User: How can a small binder get a grip on a surface where hydrophobic helical side chains lie among arginines and glutamates? The target is a DUF4192 domain-containing protein, possibly just one domain of it, and the binder has 71 residues.

Target sequence: MDRLQFSAWQYVAEILPAEELPMLAAHALVDGRDSPALRELAGLPRRSDPAEARELYVLALCELGMPLPDEETAGRCLLVRLAFGLVHGELSPQDVGNGLSMTVTARTREETRFLSVAADYSEWLGPDELPGWEKELRTAAHSLAAATDLGPSIGVPCGRSD

Starting binder: MRKYAGLSAKEKVVELREIFYYDEDDSDYDDVYGDPPEVLDLINDIYEEDESLGDLAIAIFNRYFEEEEED

Co-folded model of the target and the binder:
Amino acid sequence: MDRLQFSAWQYVAEILPAEELPMLAAHALVDGRDSPALRELAGLPRRSDPAEARELYVLALCELGMPLPDEETAGRCLLVRLAFGLVHGELSPQDVGNGLSMTVTARTREETRFLSVAADYSEWLGPDELPGWEKELRTAAHSLAAATDLGPSIGVPCGRSD
Amino acid sequence: MRKYAGLSAKEKVVELREIFYYDEDDSDYDDVYGDPPEVLDLINDIYEEDESLGDLAIAIFNRYFEEEEED
């Protein structure tokens, strides 16, 4: 449930817009994370220079001892976390569909299925199509969550530092 | 004013950003009526609880209003 750890997976997966970083930093301060770069990032305007925002974000993670994961770890951890969020009712299917793209790395059959279903989300889905997609997504999420619970770890070093 | 009562200084920073987030979409480009005592009161409240967060709140405020150097 660590906001910055989750964002690090999103950042490496190239699905975290730079314009969201300042507000993310402010929320992280509320969560109890604190560093000089995090504070500076929290003070940037929404439409700040993306390079500056990204630089501060990476520095903040470094100052907090939260190194960016590699691409495989980020993608797999993100998929598992979203699947658990959906299963536990913490996330809506739309949150999951909007939160993933085909840039996310998947390795197992369960990961690949979950990603594929989530990436099929489109705001073009009408009321007749949406329930079927949601059902398929939840089925894939339950399968991925079940496959993850079988291992002594999530199957990746996903930085569950808590 | 009493809207922010009970919030920590860090939570008040988030609220301050929320004000300017909507202003950027609707009122940063329009005249913001009553740049209000509420914003200044919020900033002051943050300062009273945490000087470093107060400096951050000022930076947020100045970045959204820095182009007003008509003085």

Model: It has to cover nonpolar surface without burying charges that lack partners. At the start, binder helix 1 lies along target P22, M23, A26, H27, L29 and V30, while helix 4 meets target R39, A42, G43, L44 and P45. Every structure and outcome here is computed rather than measured.

User: What happens with K10→G in binder helix 1?

Model: Predicted affinity decreases, and the candidate has no reliable pose. K10 rests against target L29 and V30 and pairs with D34, though it is near the like-charged R39. Glycine removes that side chain and may also loosen the helix. The starting design remains the current lead.

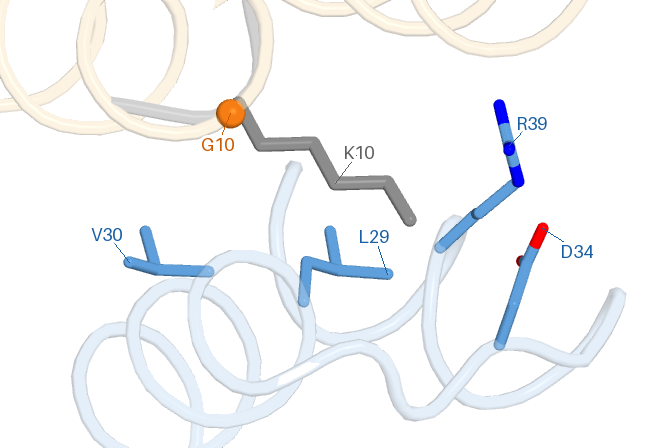
K10→G near target L29, V30, D34 and R39, with old side chains gray, new ones orange and target residues blue. Dashes in these pictures mark polar contacts in a single prediction; a bond that most other predictions lack is treated as absent in the text.

User: And F20→L, in the same helix?

Model: Predicted affinity increases, making this the current lead. Neither side chain touches the target steadily, but binder Y21 gains contact with target P45, and binder E67 with target R47. The effect is probably indirect, perhaps through how the helix settles.

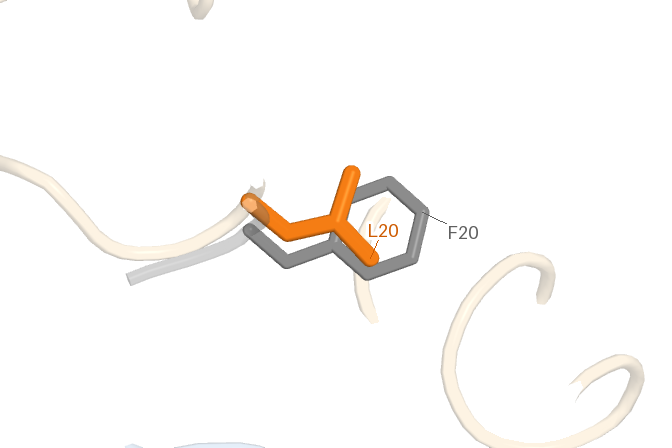
F20→L, with no target residue close enough to draw.

User: What about R17→V in helix 1 with A59→D in helix 4?

Model: There is a large increase in predicted affinity, and both mutations carry forward. Binder R17 lay against target P22 and M23 and hydrogen-bonded to the backbone of A42 and L44; valine instead nestles among target M23, A26 and A42. Binder position 59, previously out of contact, forms a salt bridge with target R39.

The pose shifts too: binder V13 and V14 reach target V30, binder Y21 reaches target P22, and binder K10 leaves target L29, D34 and R39. Closer hydrophobic packing and the new charge pair could both contribute.

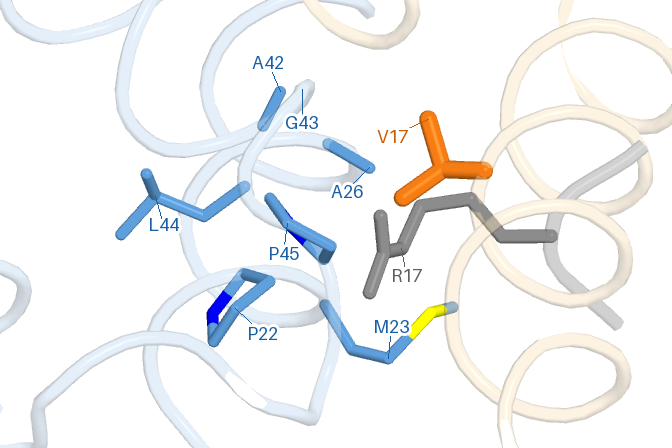
R17→V among target P22, M23, A26, A42, G43, L44 and P45.

User: How does a candidate with D25→T, L56→F and D71→P fare?

Model: Predicted affinity decreases sharply, and its placement is uncertain. Binder D25 and D71 are loop residues without steady target contacts, whereas L56, in helix 4, sits against target L29 and R39. A bulky ring might crowd that spot, though the mutation is not isolated.

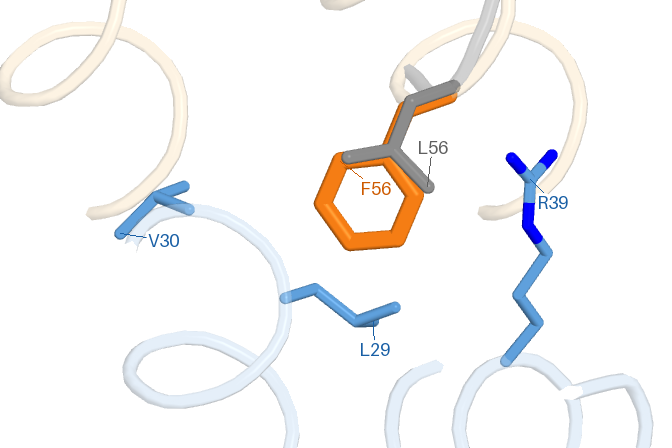
L56→F laid onto the earlier pose, near target L29, V30 and R39.

User: What does V14→I do in helix 1?

Model: Predicted affinity is essentially unchanged, so the current lead stays. Isoleucine keeps valine's contacts with target H27 and V30 and adds A26, while binder V17 loses target A42. The extra carbon seems to fit without a net benefit.

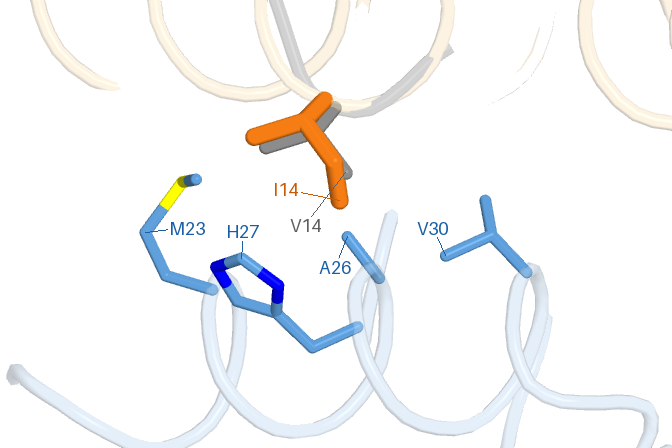
V14→I beside target M23, A26, H27 and V30.

User: Suppose D26→E, I60→N, R63→F and E68→Q come together?

Model: A steep decrease in predicted affinity follows, with no dependable binding arrangement. In the current lead, binder I60 touches target A42, binder R63 lies along target R39 and pairs with E40, and binder E68 touches target R47. Binder D26, in helix 2, has no steady partner. Making a hydrophobic contact polar and removing a salt bridge are plausible costs, but cannot be separated here.

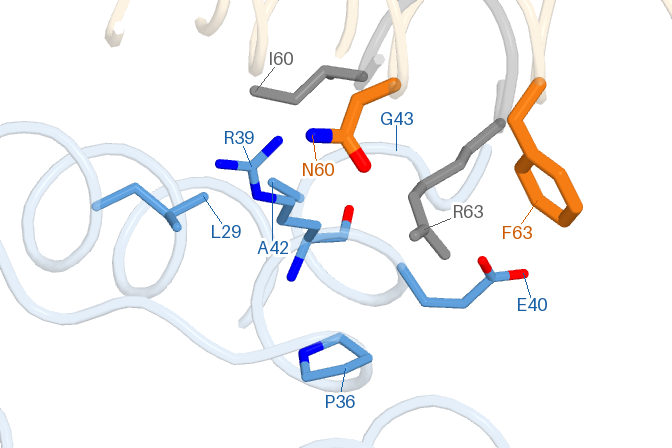
I60→N and R63→F laid onto the earlier pose, near target L29, P36, R39, E40, A42 and G43.

User: What about Y21→I in helix 1?

Model: Predicted affinity decreases greatly. The tyrosine fits against target P22, P45 and R46 and hydrogen-bonds to the backbone of E19. Isoleucine touches only target M23 and R46, and binder V17 loses target A42. The site appears to favor a flat ring against its prolines, with a polar tip.

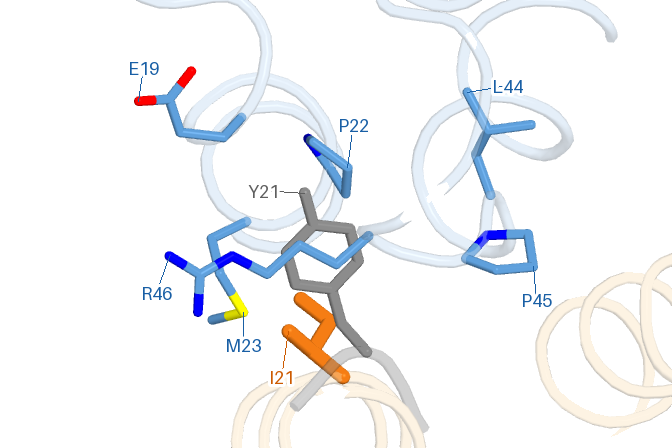
Y21→I near target E19, P22, M23, L44, P45 and R46.

User: And V14→D, L56→F, R63→K and E68→V?

Model: This candidate shows a large decrease in predicted affinity and no trustworthy pose. Aspartate brings charge to where binder V14 meets target H27 and V30, which is probably costly. The other mutations alter side chains facing target L29, R39, E40 and R47, so the cause may be shared.

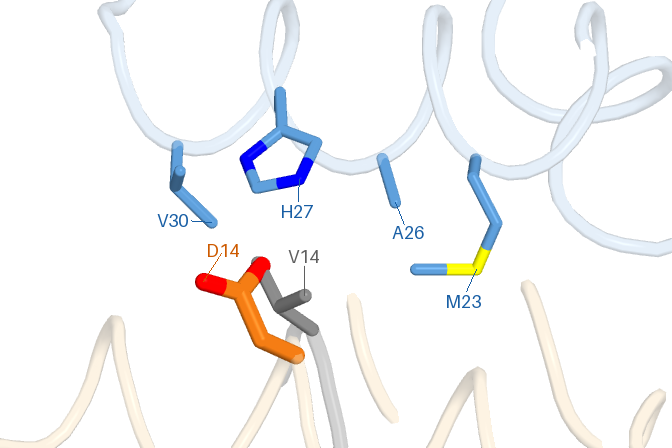
V14→D laid onto the earlier pose, near target M23, A26, H27 and V30.

User: What comes of pairing E24→N with L56→F?

Model: Again predicted affinity decreases steeply, and the docking is unresolved. Binder E24, in a loop, only grazes target R46, while binder L56 lies against target L29 and R39. Phenylalanine 56 is common to three strongly unfavorable candidates, which makes it the likelier cause without proving it.

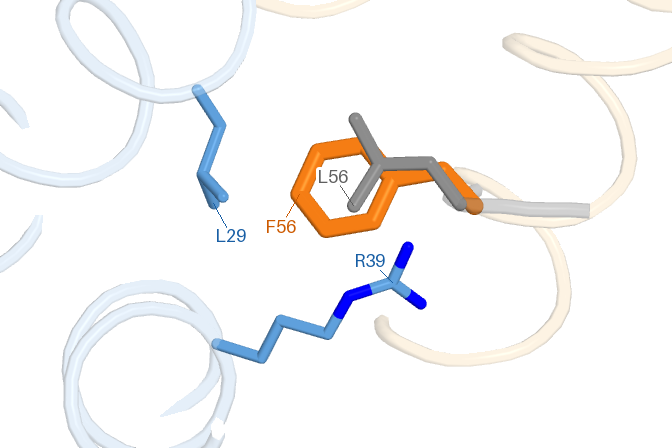
L56→F beside target L29 and R39.

User: What does L56→D do alone?

Model: It brings a large decrease in predicted affinity, with no credible pose. Aspartate might seem a partner for target R39, but the leucine also covers target L29. This position probably needs nonpolar packing against that leucine and the arginine's carbon chain.

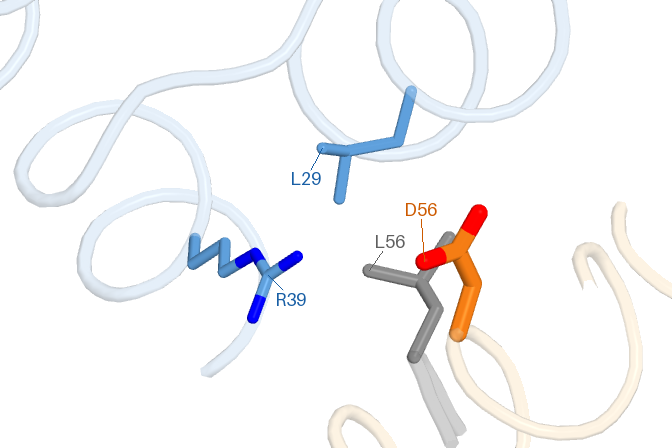
L56→D beside target L29 and R39.

User: How about D25→L with E67→D?

Model: Predicted affinity holds about level, and neither is kept. Binder position 25 stays out of contact. In helix 4, E67 touches target L44 near the like-charged E40 and E52; the shorter aspartate withdraws from them. Binder Y21, Y22 and D23 gain interactions with target R46 or R47, while binder Y64 loses target G43. These changes may offset one another.

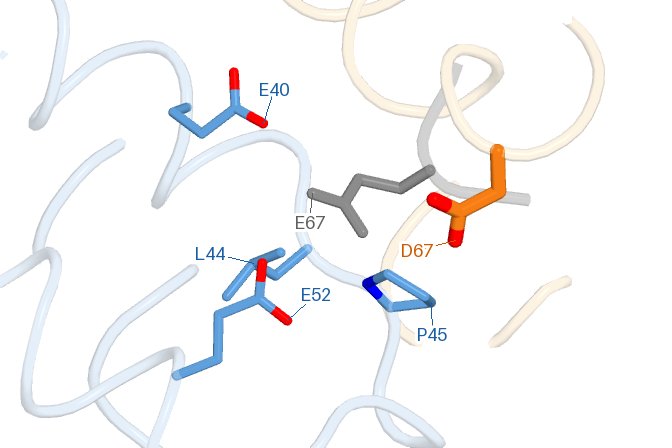
E67→D near target E40, L44, P45 and E52.

User: What about V14→A, Y21→F, L56→Q and E68→N?

Model: Predicted affinity decreases heavily, and the pose is unreliable. Alanine offers less to target H27 and V30, phenylalanine lacks the hydroxyl for the target E19 backbone, and glutamine puts a polar group by target L29. Binder E68's contact with target R47 may change too. No single mutation can be blamed.

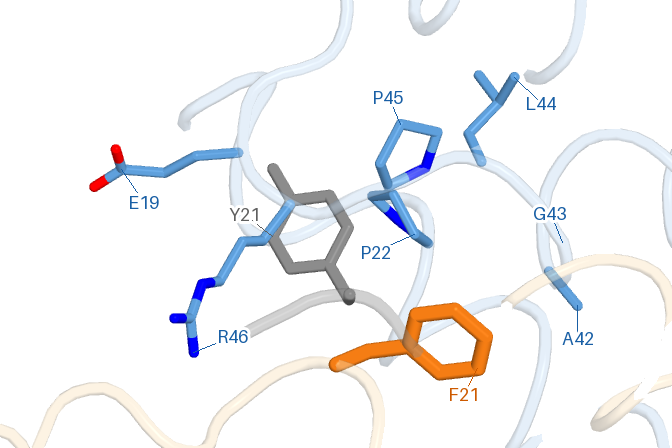
Y21→F near target E19, P22, A42, G43, L44, P45 and R46.

User: And V17→R, D25→E, L56→I and I58→L?

Model: The result is a decrease in predicted affinity. Arginine 17 regains its hydrogen bonds to the target A42 and L44 backbone, and binder E25 pairs with target R46. However, binder I56 keeps only target L29, binder V14 loses target V30, and binder R63 loses its bridge to target E40. Position 58 remains out of contact. The new polar interactions apparently fail to repay those losses.

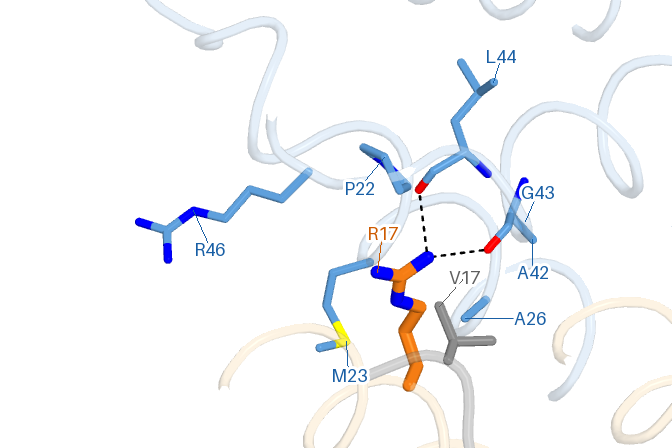
V17→R near target P22, M23, A26, A42, G43, L44 and R46.

User: What does I60→L do in helix 4?

Model: Predicted affinity decreases by a wide margin. Isoleucine touches target A42, and leucine adds L29 and R39, yet binder V17 loses target A42 and binder E67 moves off target L44 and E40. Leucine's different branching may disturb the neighboring fit, so a residue can touch more and still suit the site less.

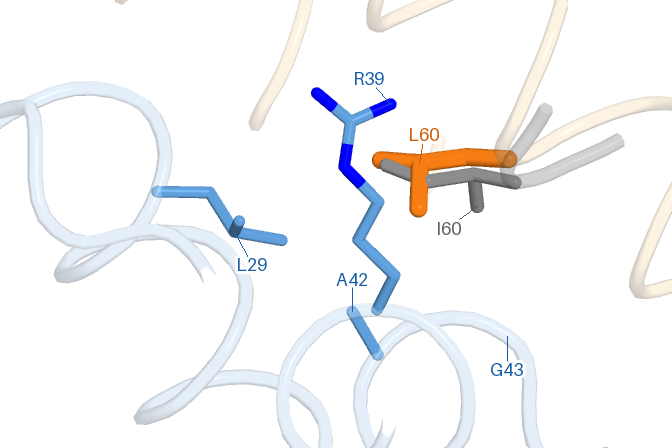
I60→L among target L29, R39, A42 and G43.

User: What happens with E15→K, R63→A and E67→R?

Model: Predicted affinity hardly moves, leaving the current lead in place. Binder R67 replaces like-charge proximity with salt bridges to target E40 and E52, and rests on L44 and P45. Meanwhile, alanine 63 gives up the bridge to target E40 and only skims the surface. Binder position 15 makes no steady contact. One charge pairing may simply substitute for another.

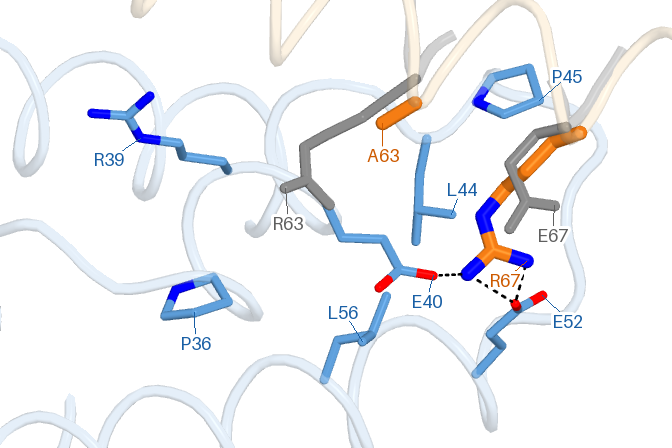
E67→R and R63→A near target P36, R39, E40, L44, P45, E52 and L56.

User: And V14→I with E68→V and D71→N?

Model: Predicted affinity increases, and all three enter the current lead. Binder I14 adds target A26 to H27 and V30. Valine 68 only brushes target P45 and R47, where glutamate lay against R47, and position 71 stays free. Binder Y21 gains a backbone-to-backbone hydrogen bond with target R46, which binder Y22 now also touches. Since V14→I alone was neutral, the gain probably involves the other mutations or their combination.

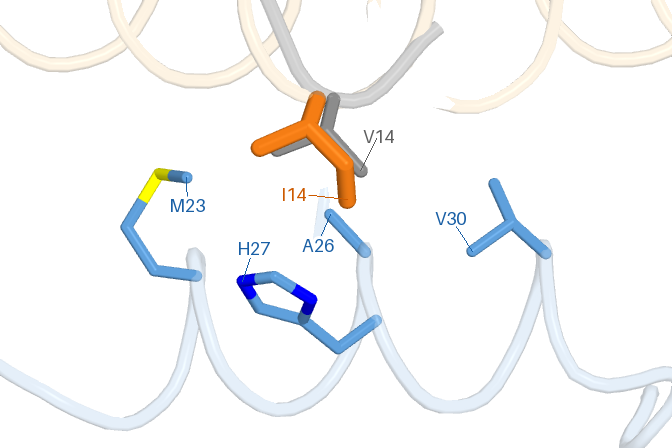
V14→I near target M23, A26, H27 and V30.

User: How does the candidate with E24→D, D30→E and E67→R compare?

Model: There is little change in predicted affinity, and it is not adopted. Binder D24 pairs with target R47 as well as R46, binder R67 bridges to target E40 and E52, and binder position 30 stays out of contact. The contacts don't explain the lack of gain, although exposed salt bridges often contribute little in water.

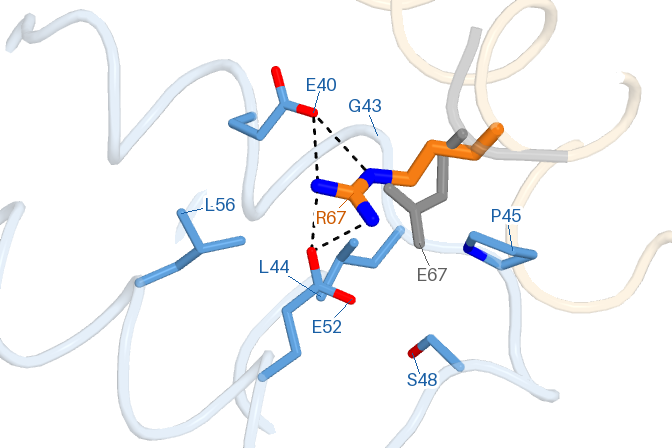
E67→R near target E40, G43, L44, P45, S48, E52 and L56.

User: What about I14→A with V17→L?

Model: Predicted affinity decreases drastically, and no convincing pose emerges. Binder I14 covers target A26, H27 and V30, while binder V17 fits among target M23, A26 and A42. Shrinking one and enlarging the other may leave a gap beside a crowded spot, though either alone could be responsible.

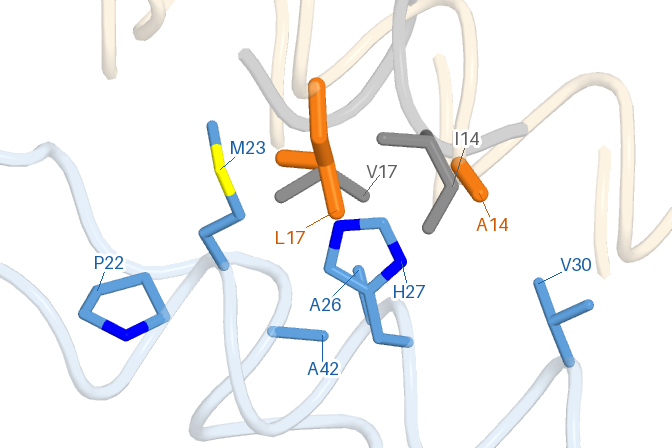
V17→L and I14→A near target P22, M23, A26, H27, V30 and A42.

User: And D23→A, I60→V, Y64→W and E67→R?

Model: These give an increase in predicted affinity, and all are kept. Binder V60 touches target R39 as well as A42, and binder W64 covers target G43 and P45, as tyrosine did. Binder R67 turns likely repulsion from target E40 and E52 into salt bridges, while loop position 23 stays out of contact. E67→R appeared in two neutral candidates, so it cannot take sole credit; the smaller valine or broader ring may help.

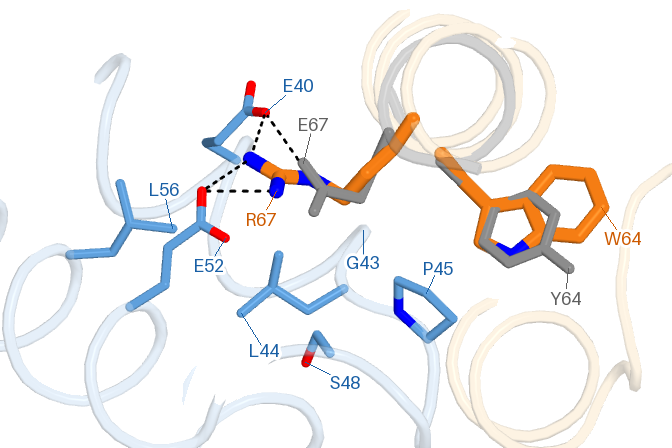
E67→R and Y64→W near target E40, G43, L44, P45, S48, E52 and L56.

User: Which design comes out best overall?

Model: That last candidate, with a confidently modelled interface and far higher predicted affinity than the start. It carries V14→I, R17→V, F20→L, D23→A, A59→D, I60→V, Y64→W, E67→R, E68→V and D71→N.

Final binder: MRKYAGLSAKEKVIELVEILYYAEDDSDYDDVYGDPPEVLDLINDIYEEDESLGDLAIDVFNRWFERVEEN

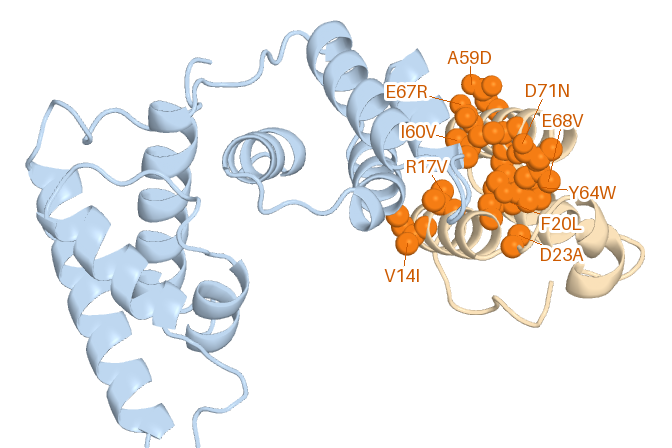
The final complex, with the target pale blue, the binder pale orange and side chains that differ from the start as orange spheres.

User: So what does this target want from a binder?

Model: The predictions favor closely fitted hydrophobic side chains with complementary charges around them. On binder helix 1, that means valine or isoleucine at 14 and valine at 17, covering target M23, A26, H27, V30 and A42, with K10 and V13 beside target V30. Tyrosine at 21 spans the target's prolines and reaches the E19 backbone.

On helix 4, they favor leucine at 56 against target L29 and R39, valine or isoleucine at 60 over target A42, and an aromatic ring at 64 over target G43 and P45. Binder D59 complements target R39, and binder R63 and R67 face the target's acidic E40 and E52, though no single mutation establishes the value of these pairs.

The clearest things to avoid are glycine at 10, isoleucine at 21, aspartate at 56 and leucine at 60. Phenylalanine at 56 and alanine or aspartate at 14 are suspect, but appear only in combinations. Extra contacts or salt bridges do not reliably raise predicted affinity, especially when the hydrophobic fit is disturbed.